User: The target is cytidine deaminase: MSIQLTSEKFYTLRDKVLYARTKAYCPYSKFFVGAVILTKDGDYVSGCNVENSSYGGTICAERTAVVKSISEGIPKEDWVCLAVIGGHEKIVSPCGICRQFLSEFVPGHFPVIMFSGDGSRHKLMTMNELLPENFNSEFL
The starting binder is a nanobody: QLQLVESGGGLVQAGGSMRLSCAASGTIDETLMGWHRQAPGKQRELVAKIIFEVTDYDDSVKGRFTISRDNTKNTVYLQMNSLKVEDTAVYYCAAVGIGKNSHTYWGQGTQVTVSS

Predicted structure:
Amino acid sequence: MSIQLTSEKFYTLRDKVLYARTKAYCPYSKFFVGAVILTKDGDYVSGCNVENSSYGGTICAERTAVVKSISEGIPKEDWVCLAVIGGHEKIVSPCGICRQFLSEFVPGHFPVIMFSGDGSRHKLMTMNELLPENFNSEFL
Amino acid sequence: QLQLVESGGGLVQAGGSMRLSCAASGTIDETLMGWHRQAPGKQRELVAKIIFEVTDYDDSVKGRFTISRDNTKNTVYLQMNSLKVEDTAVYYCAAVGIGKNSHTYWGQGTQVTVSS
């Protein structure tokens, strides 16, 4: 029997990203997404998607978390990982706009943890895996 | 500067098992850790990665390899089961520093040779 040891921070991250999703404003799509940036100092900076009737004005949960972190003066060098959770049973990854937006602030090896909608399953990818580049094949 | 030292490599027959260890000189609690391998004449490839208790694997090793960590010992493990000749490679432990301009720290590598 193999029991994977879990850290307190992983469970806190999962719980915080679940909670962040409950704050989403999505009256049109009803697709609620939460996101959390964990920092090395133990800050959990939450974001959620905020829809607009003009979908071009919609901001995703990941971008909300990034913008909040920046505007609150949290150095991007201190960011440890990003967690994302959608409302779907299947694991939802960041959309292309969010991937490109994130790439401005984080290195290619930056870890992204994507949860299934109930938080019971997860996928770990790096930014390079989400937005591939030519020459960085390590954790990238 | 974080230092990584791999151990546990060697010669094993196909179908066998082996456990690699990677001892880190500092805390790895929030660090993305991984194992890479490089076979002769091939590019280095990611095999497995872990942050906290969240893991992911290359498709070629899913179900056969398990990455785990012991934060009290600052050590990451790679349990390799059902080994194949194709798993023959130098295995490298890697750790990623925090921040945009951080870099990957690498161990010296440990040879794994799977004989038929």
Where do they meet?

Reply: All structures and binding outcomes here are computed predictions, not measurements. Numbering runs sequentially along each chain, not by an antibody scheme.

The binder's CDR2 loop lays Ile51, Phe52 and Val54 on a hydrophobic patch that includes target Phe10, Ile113 and Leu124. CDR1 meets target Lys9 and Pro111, while CDR3 reaches target loop residues Lys40, Glu77's neighborhood and His109.

User: Val96 in CDR3 rests against target His109. Give me a call on Val96Arg: keep, cut, or indifferent?

Reply: Cut; predicted binding worsens. The mutant cannot be placed reliably on the target, so its contacts are unknown. A long, charged side chain may fit poorly where compact valine sits.

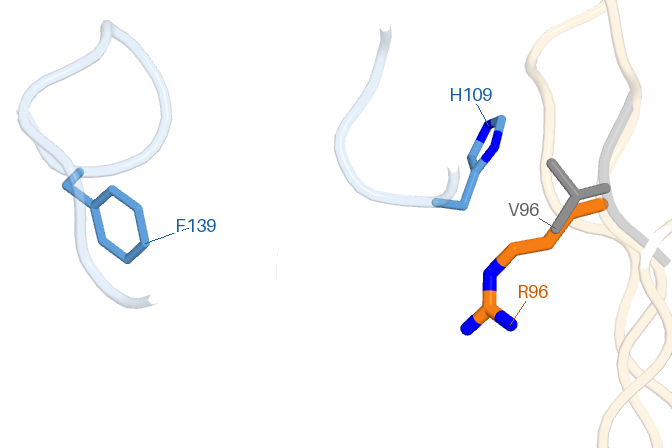
Val96Arg is shown with the old side chain gray, the new one orange, and target His109 and Phe139 blue. In every panel, a dashed line is a polar contact in that particular model; the text follows the consensus of the predictions, so the two can differ.

User: Gly99 in CDR3 makes a backbone-to-backbone hydrogen bond with target Glu77. Would Gly99His bind more weakly than the running best, or more strongly?

Reply: More weakly, by the prediction, which settles on no dependable arrangement. Glycine may permit a backbone shape that the hydrogen bond needs.

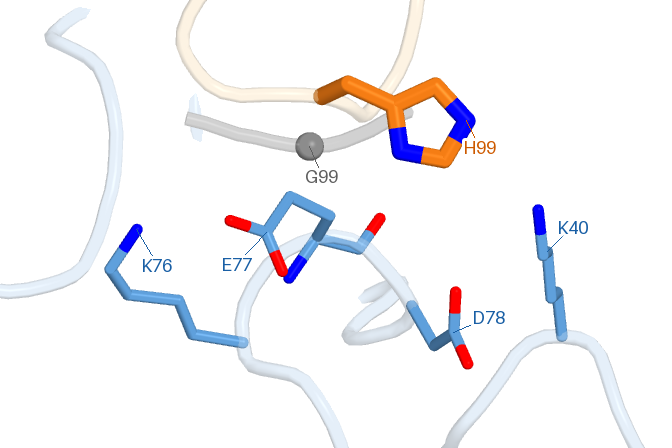
Gly99His is shown with target Lys40, Lys76, Glu77 and Asp78.

User: Leu32 in CDR1 touches target Pro111. Asp56 in CDR2 forms a salt bridge with target Lys123, touches Leu124 and lies near the like-charged Glu129. With Leu32His and Asp56Tyr, would the complex be more or less stable?

Reply: Less stable, as modelled, and its geometry is uncertain. Putting a polar ring in a hydrophobic contact or removing the salt bridge could each be responsible.

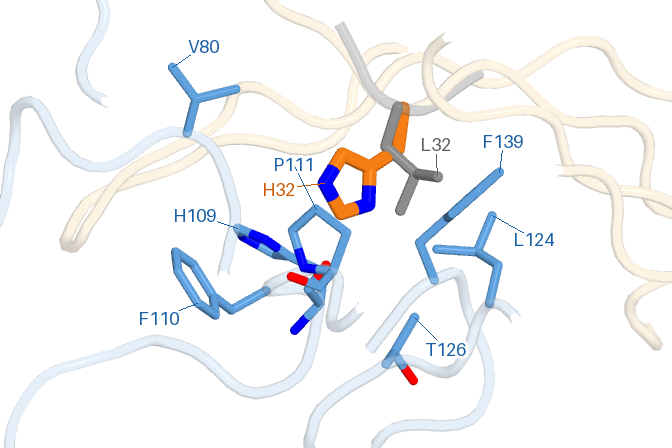
Leu32His is laid onto the earlier design's pose, near target Val80, Pro111 and Leu124.

User: Ile28 in CDR1 has no lasting target contact, and Thr104 in CDR3 grazes target His109. If Ile28Val and Thr104Val were the only differences, would binding remain the same?

Reply: No, predicted binding increases greatly, and this mutant becomes the running best. Val28 still makes no consistent contact, while Val104 settles against target His109. Binder Phe52 gains target Cys81, and binder Glu53 hydrogen-bonds to target Ser7. Replacing threonine's hydroxyl with a methyl may suit the histidine ring, though the pair shares the credit.

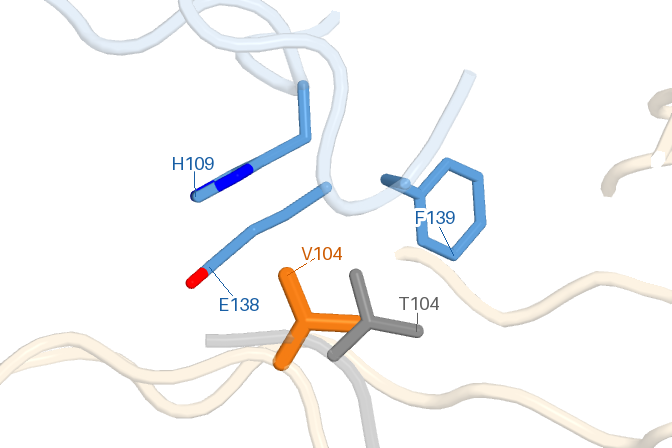
Thr104Val is shown with target His109, Glu138 and Phe139.

User: Val54 in CDR2 touches target Phe10, His122 and Leu124, and binder Gly99 still bonds to target Glu77. Val54Ser with Gly99Tyr: keep, cut, or indifferent?

Reply: Cut; predicted binding worsens sharply. Ser54 keeps those neighbors, adds target Ile113 and hydrogen-bonds to His122, but Tyr99 loses the backbone bond and only brushes target Lys40. Either that loss or a hydroxyl in the hydrophobic patch could be costly.

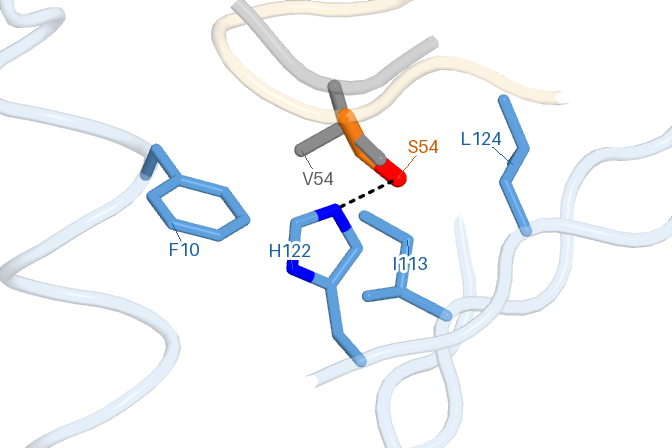
Val54Ser is shown with target Phe10, Ile113, His122 and Leu124.

User: Binder Val104 lies against target His109. Would Val104Ala bind more weakly or more strongly?

Reply: Far more weakly, the prediction says. Alanine no longer holds that contact, and binder Leu32 and Ile98 lose target Pro111 and Lys40, respectively. Valine's branched, nonpolar bulk probably supports the surrounding interface, which suggests it contributes to the earlier gain.

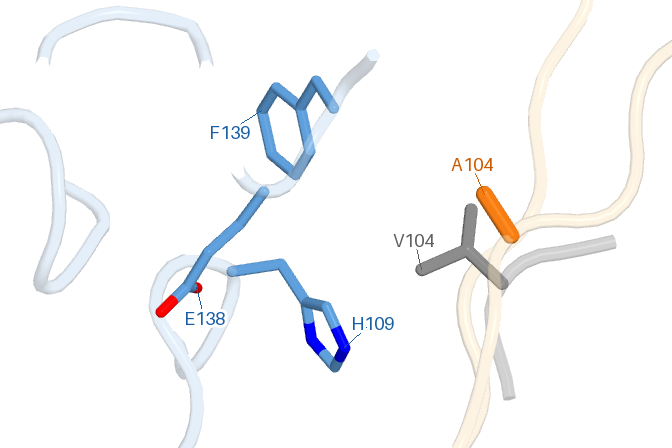
Val104Ala is shown with target His109, Glu138 and Phe139.

User: Asp29 in CDR1 has no regular partner on the target. With Asp29Ser, would the complex be more or less stable?

Reply: About equally stable, as computed, so Asp29 stays. Serine skims target Thr6, and binder Asn71 meets target Ser2. These contacts seem too marginal to matter.

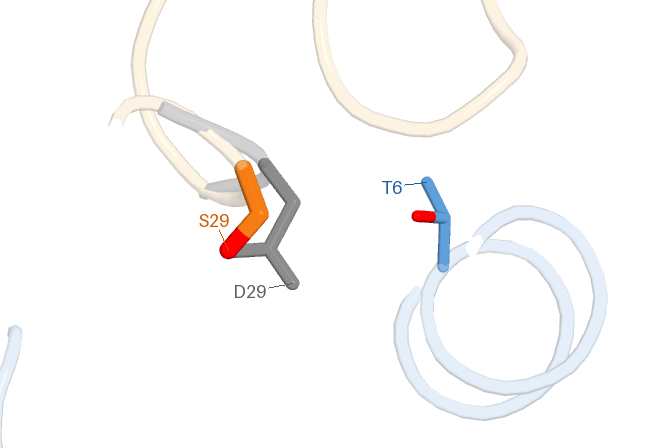
Asp29Ser is shown with target Thr6.

User: Binder Ile51 now touches target Pro111 and Leu124. If Ile51Leu were the only difference, would binding remain the same?

Reply: No, it is predicted to decrease. Leucine keeps both contacts and adds target Cys81 and Ile113, but binder Phe52 loses those same two. Moving the side chain's branch point may crowd the neighboring ring out of position.

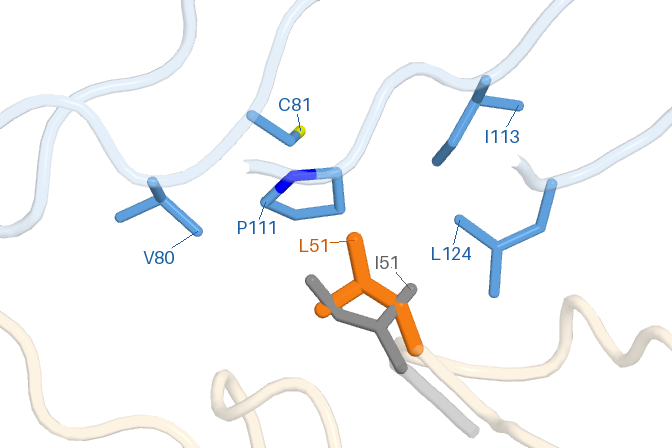
Ile51Leu is shown with target Cys81, Pro111, Ile113 and Leu124.

User: Glu30 in CDR1 lies against target Lys9 and forms a salt bridge with it. What is the call on Glu30Val?

Reply: Keep; predicted binding improves, and Val30 joins the running best. Valine itself only grazes target Leu5, but binder Asp29 now meets target Ser2, and binder Thr31 meets target Leu5 and Val80. Binder Asp56 also loses its salt bridge to target Lys123. Releasing Lys9 may let CDR1 settle onto nonpolar surface, which can be worth more than exposed charge pairs.

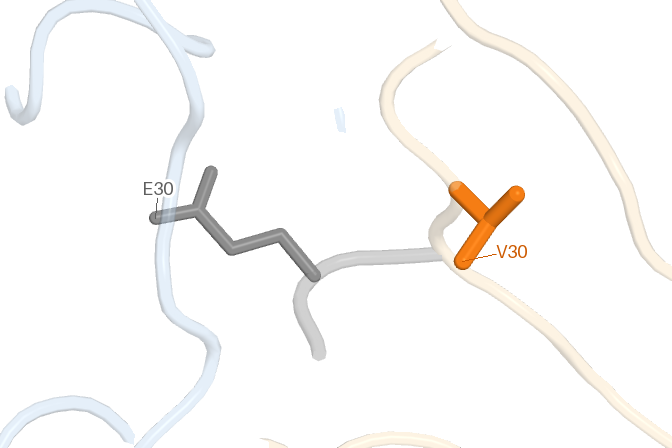
Glu30Val is shown with the old binder laid onto the new pose and no target residue close enough to draw.

User: Binder Asp29 now touches target Ser2. Would Asp29Tyr bind more weakly than the running best, or more strongly?

Reply: More strongly, by the prediction, so Tyr29 is carried forward. The binder shifts, and tyrosine lies across target Gln4, Leu5, Lys40 and Val80. Binder framework residue Arg69 hydrogen-bonds to the backbone of target Leu5, although binder Thr31 and Phe52 give up some contacts. The ring probably covers surface that neither aspartate nor serine can reach.

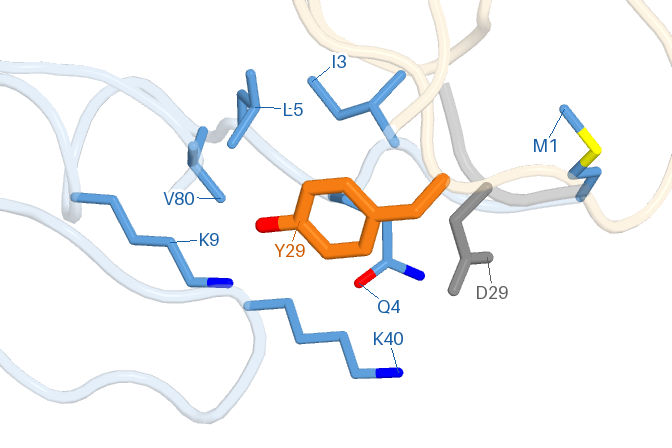
Asp29Tyr is shown with target Gln4, Leu5, Lys40 and Val80.

User: His103 in CDR3 just brushes target His109. Would His103Gly make the complex more or less stable?

Reply: About equally stable in the model, so His103 stays. Glycine has no lasting contact. Elsewhere, binder Thr31 and Phe52 regain contacts, while binder Ile51 loses target Ile113 and binder Arg69 loses its hydrogen bond. The side chain at 103 appears to contribute little.

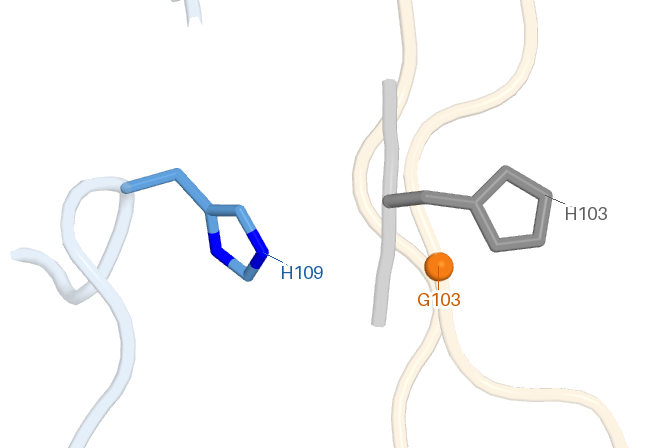
His103Gly is shown with target His109.

User: Binder Ile51 touches target Leu5, Pro111, Ile113 and Leu124, and binder Val96 touches target His109. With Ile51Leu and Val96Arg, would binding remain the same?

Reply: No, predicted binding falls steeply. Leu51 trades target Leu5 for Cys81, and Arg96 still meets target His109. The binder shifts, with its Tyr29, Lys49 and Phe52 losing target Leu5, Thr126 and Ile113, respectively. Each substitution is unfavorable alone in an earlier design, so both plausibly contribute.

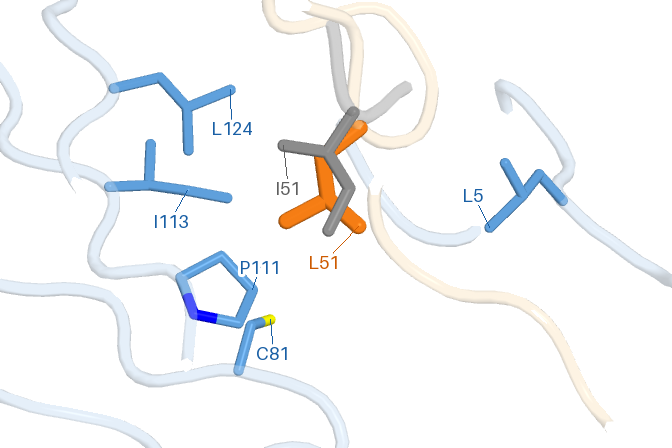
Ile51Leu is shown with target Leu5, Cys81, Pro111, Ile113 and Leu124.

User: Binder Val54 sits among target Phe10, Ile113, His122 and Leu124, and Ile98 in CDR3 touches target Lys40 and Asp78. Val54Gln with Ile98Tyr: keep, cut, or indifferent?

Reply: Cut; predicted binding is much worse. No trustworthy placement emerges, so contacts cannot explain it. Glutamine may be too polar for the patch, or tyrosine too bulky for its site.

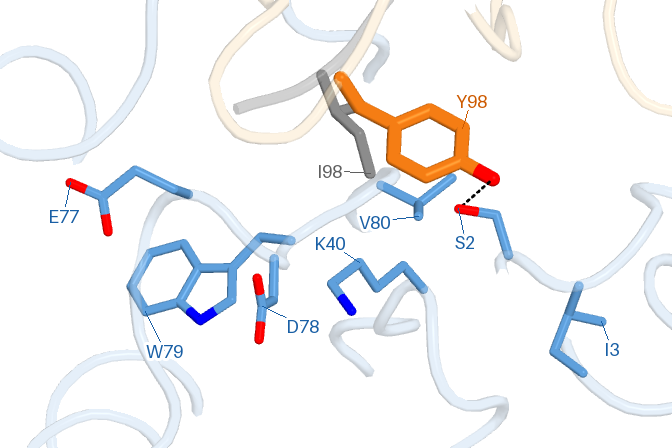
Ile98Tyr is shown with target Lys40, Glu77, Asp78 and Val80.

User: Thr31 in CDR1 rests on target Val80. Would Thr31Trp bind more weakly or more strongly?

Reply: Much more weakly, as modelled. Tryptophan reaches target Ile3, Leu5, Lys40 and Val80, but the binder moves. Its Tyr29 loses target Lys40 and Val80, and its Ile51 loses target Ile113. The large indole probably competes for surface that tyrosine already covers.

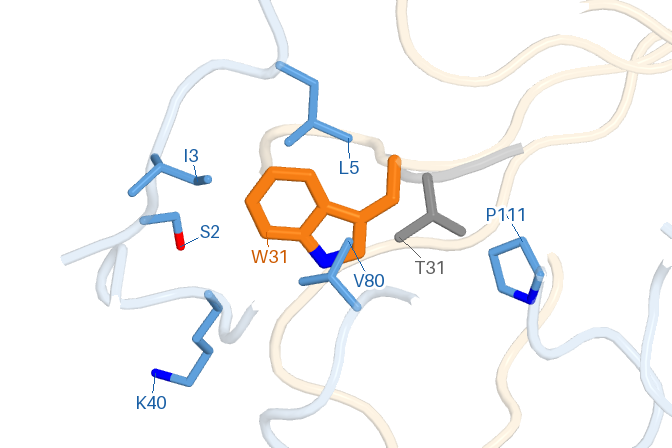
Thr31Trp is shown with target Ile3, Leu5, Lys40 and Val80.

User: Binder Tyr29 covers target Gln4, Leu5, Lys40 and Val80, and binder Ile51 touches target Leu5, Pro111, Ile113 and Leu124. With Tyr29Asp and Ile51Leu, would the complex be more or less stable?

Reply: Less stable, by the prediction. The binder repositions, with Asp29 touching only target Ser2 and Leu51 adding target Cys81, while binder Arg69 loses its bond to target Leu5. This fits the single substitutions, which favor tyrosine at 29 and isoleucine at 51.

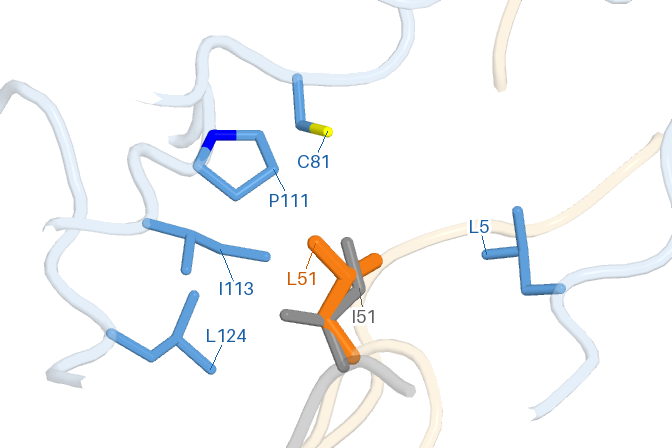
Ile51Leu is shown among target Leu5, Cys81, Pro111, Ile113 and Leu124.

User: Which design ranks highest overall?

Reply: The one carrying Ile28Val, Asp29Tyr, Glu30Val and Thr104Val. Its interface is modelled with confidence, and it is predicted to bind far better than the start: QLQLVESGGGLVQAGGSMRLSCAASGTVYVTLMGWHRQAPGKQRELVAKIIFEVTDYDDSVKGRFTISRDNTKNTVYLQMNSLKVEDTAVYYCAAVGIGKNSHVYWGQGTQVTVSS

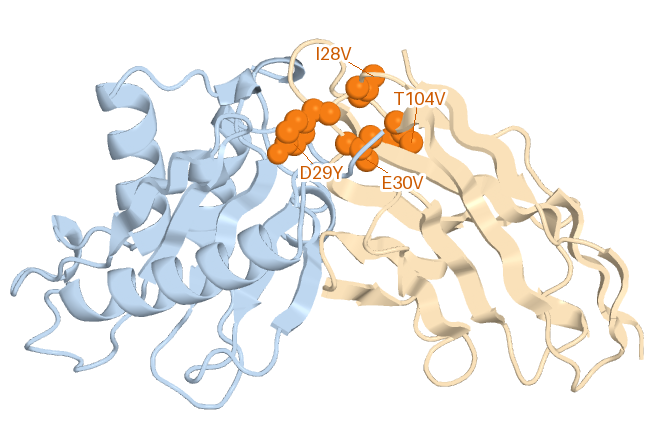
The whole final complex is shown with the target pale blue, the binder pale orange, and side chains that differ from the start as orange spheres.

User: What does this target want from a binder?

Reply: The predictions favor a hydrophobic CDR2 core of Ile51, Phe52 and Val54 against target Leu5, Phe10, Pro111, Ile113 and Leu124. Around it, binder Lys49 pairs with target Glu129, and binder Glu53 and Arg69 hydrogen-bond to target Ser7 and the Leu5 backbone.

In CDR1, they favor tyrosine at 29 to span target Leu5, Lys40 and Val80, valine over glutamate at 30, and a small residue such as threonine at 31. In CDR3, they favor compact Val96 against target His109 and Gly99 for the backbone bond to target Glu77. Valine is also preferred at 104, although its contact with target His109 is not evident in the final complex.

They disfavor leucine at 51, tryptophan at 31, arginine at 96, bulky residues at 99 and alanine at 104. Polar residues at 54 look risky too, but appear only in paired substitutions. A side chain that gains contacts can still lower predicted binding when its neighbors lose theirs.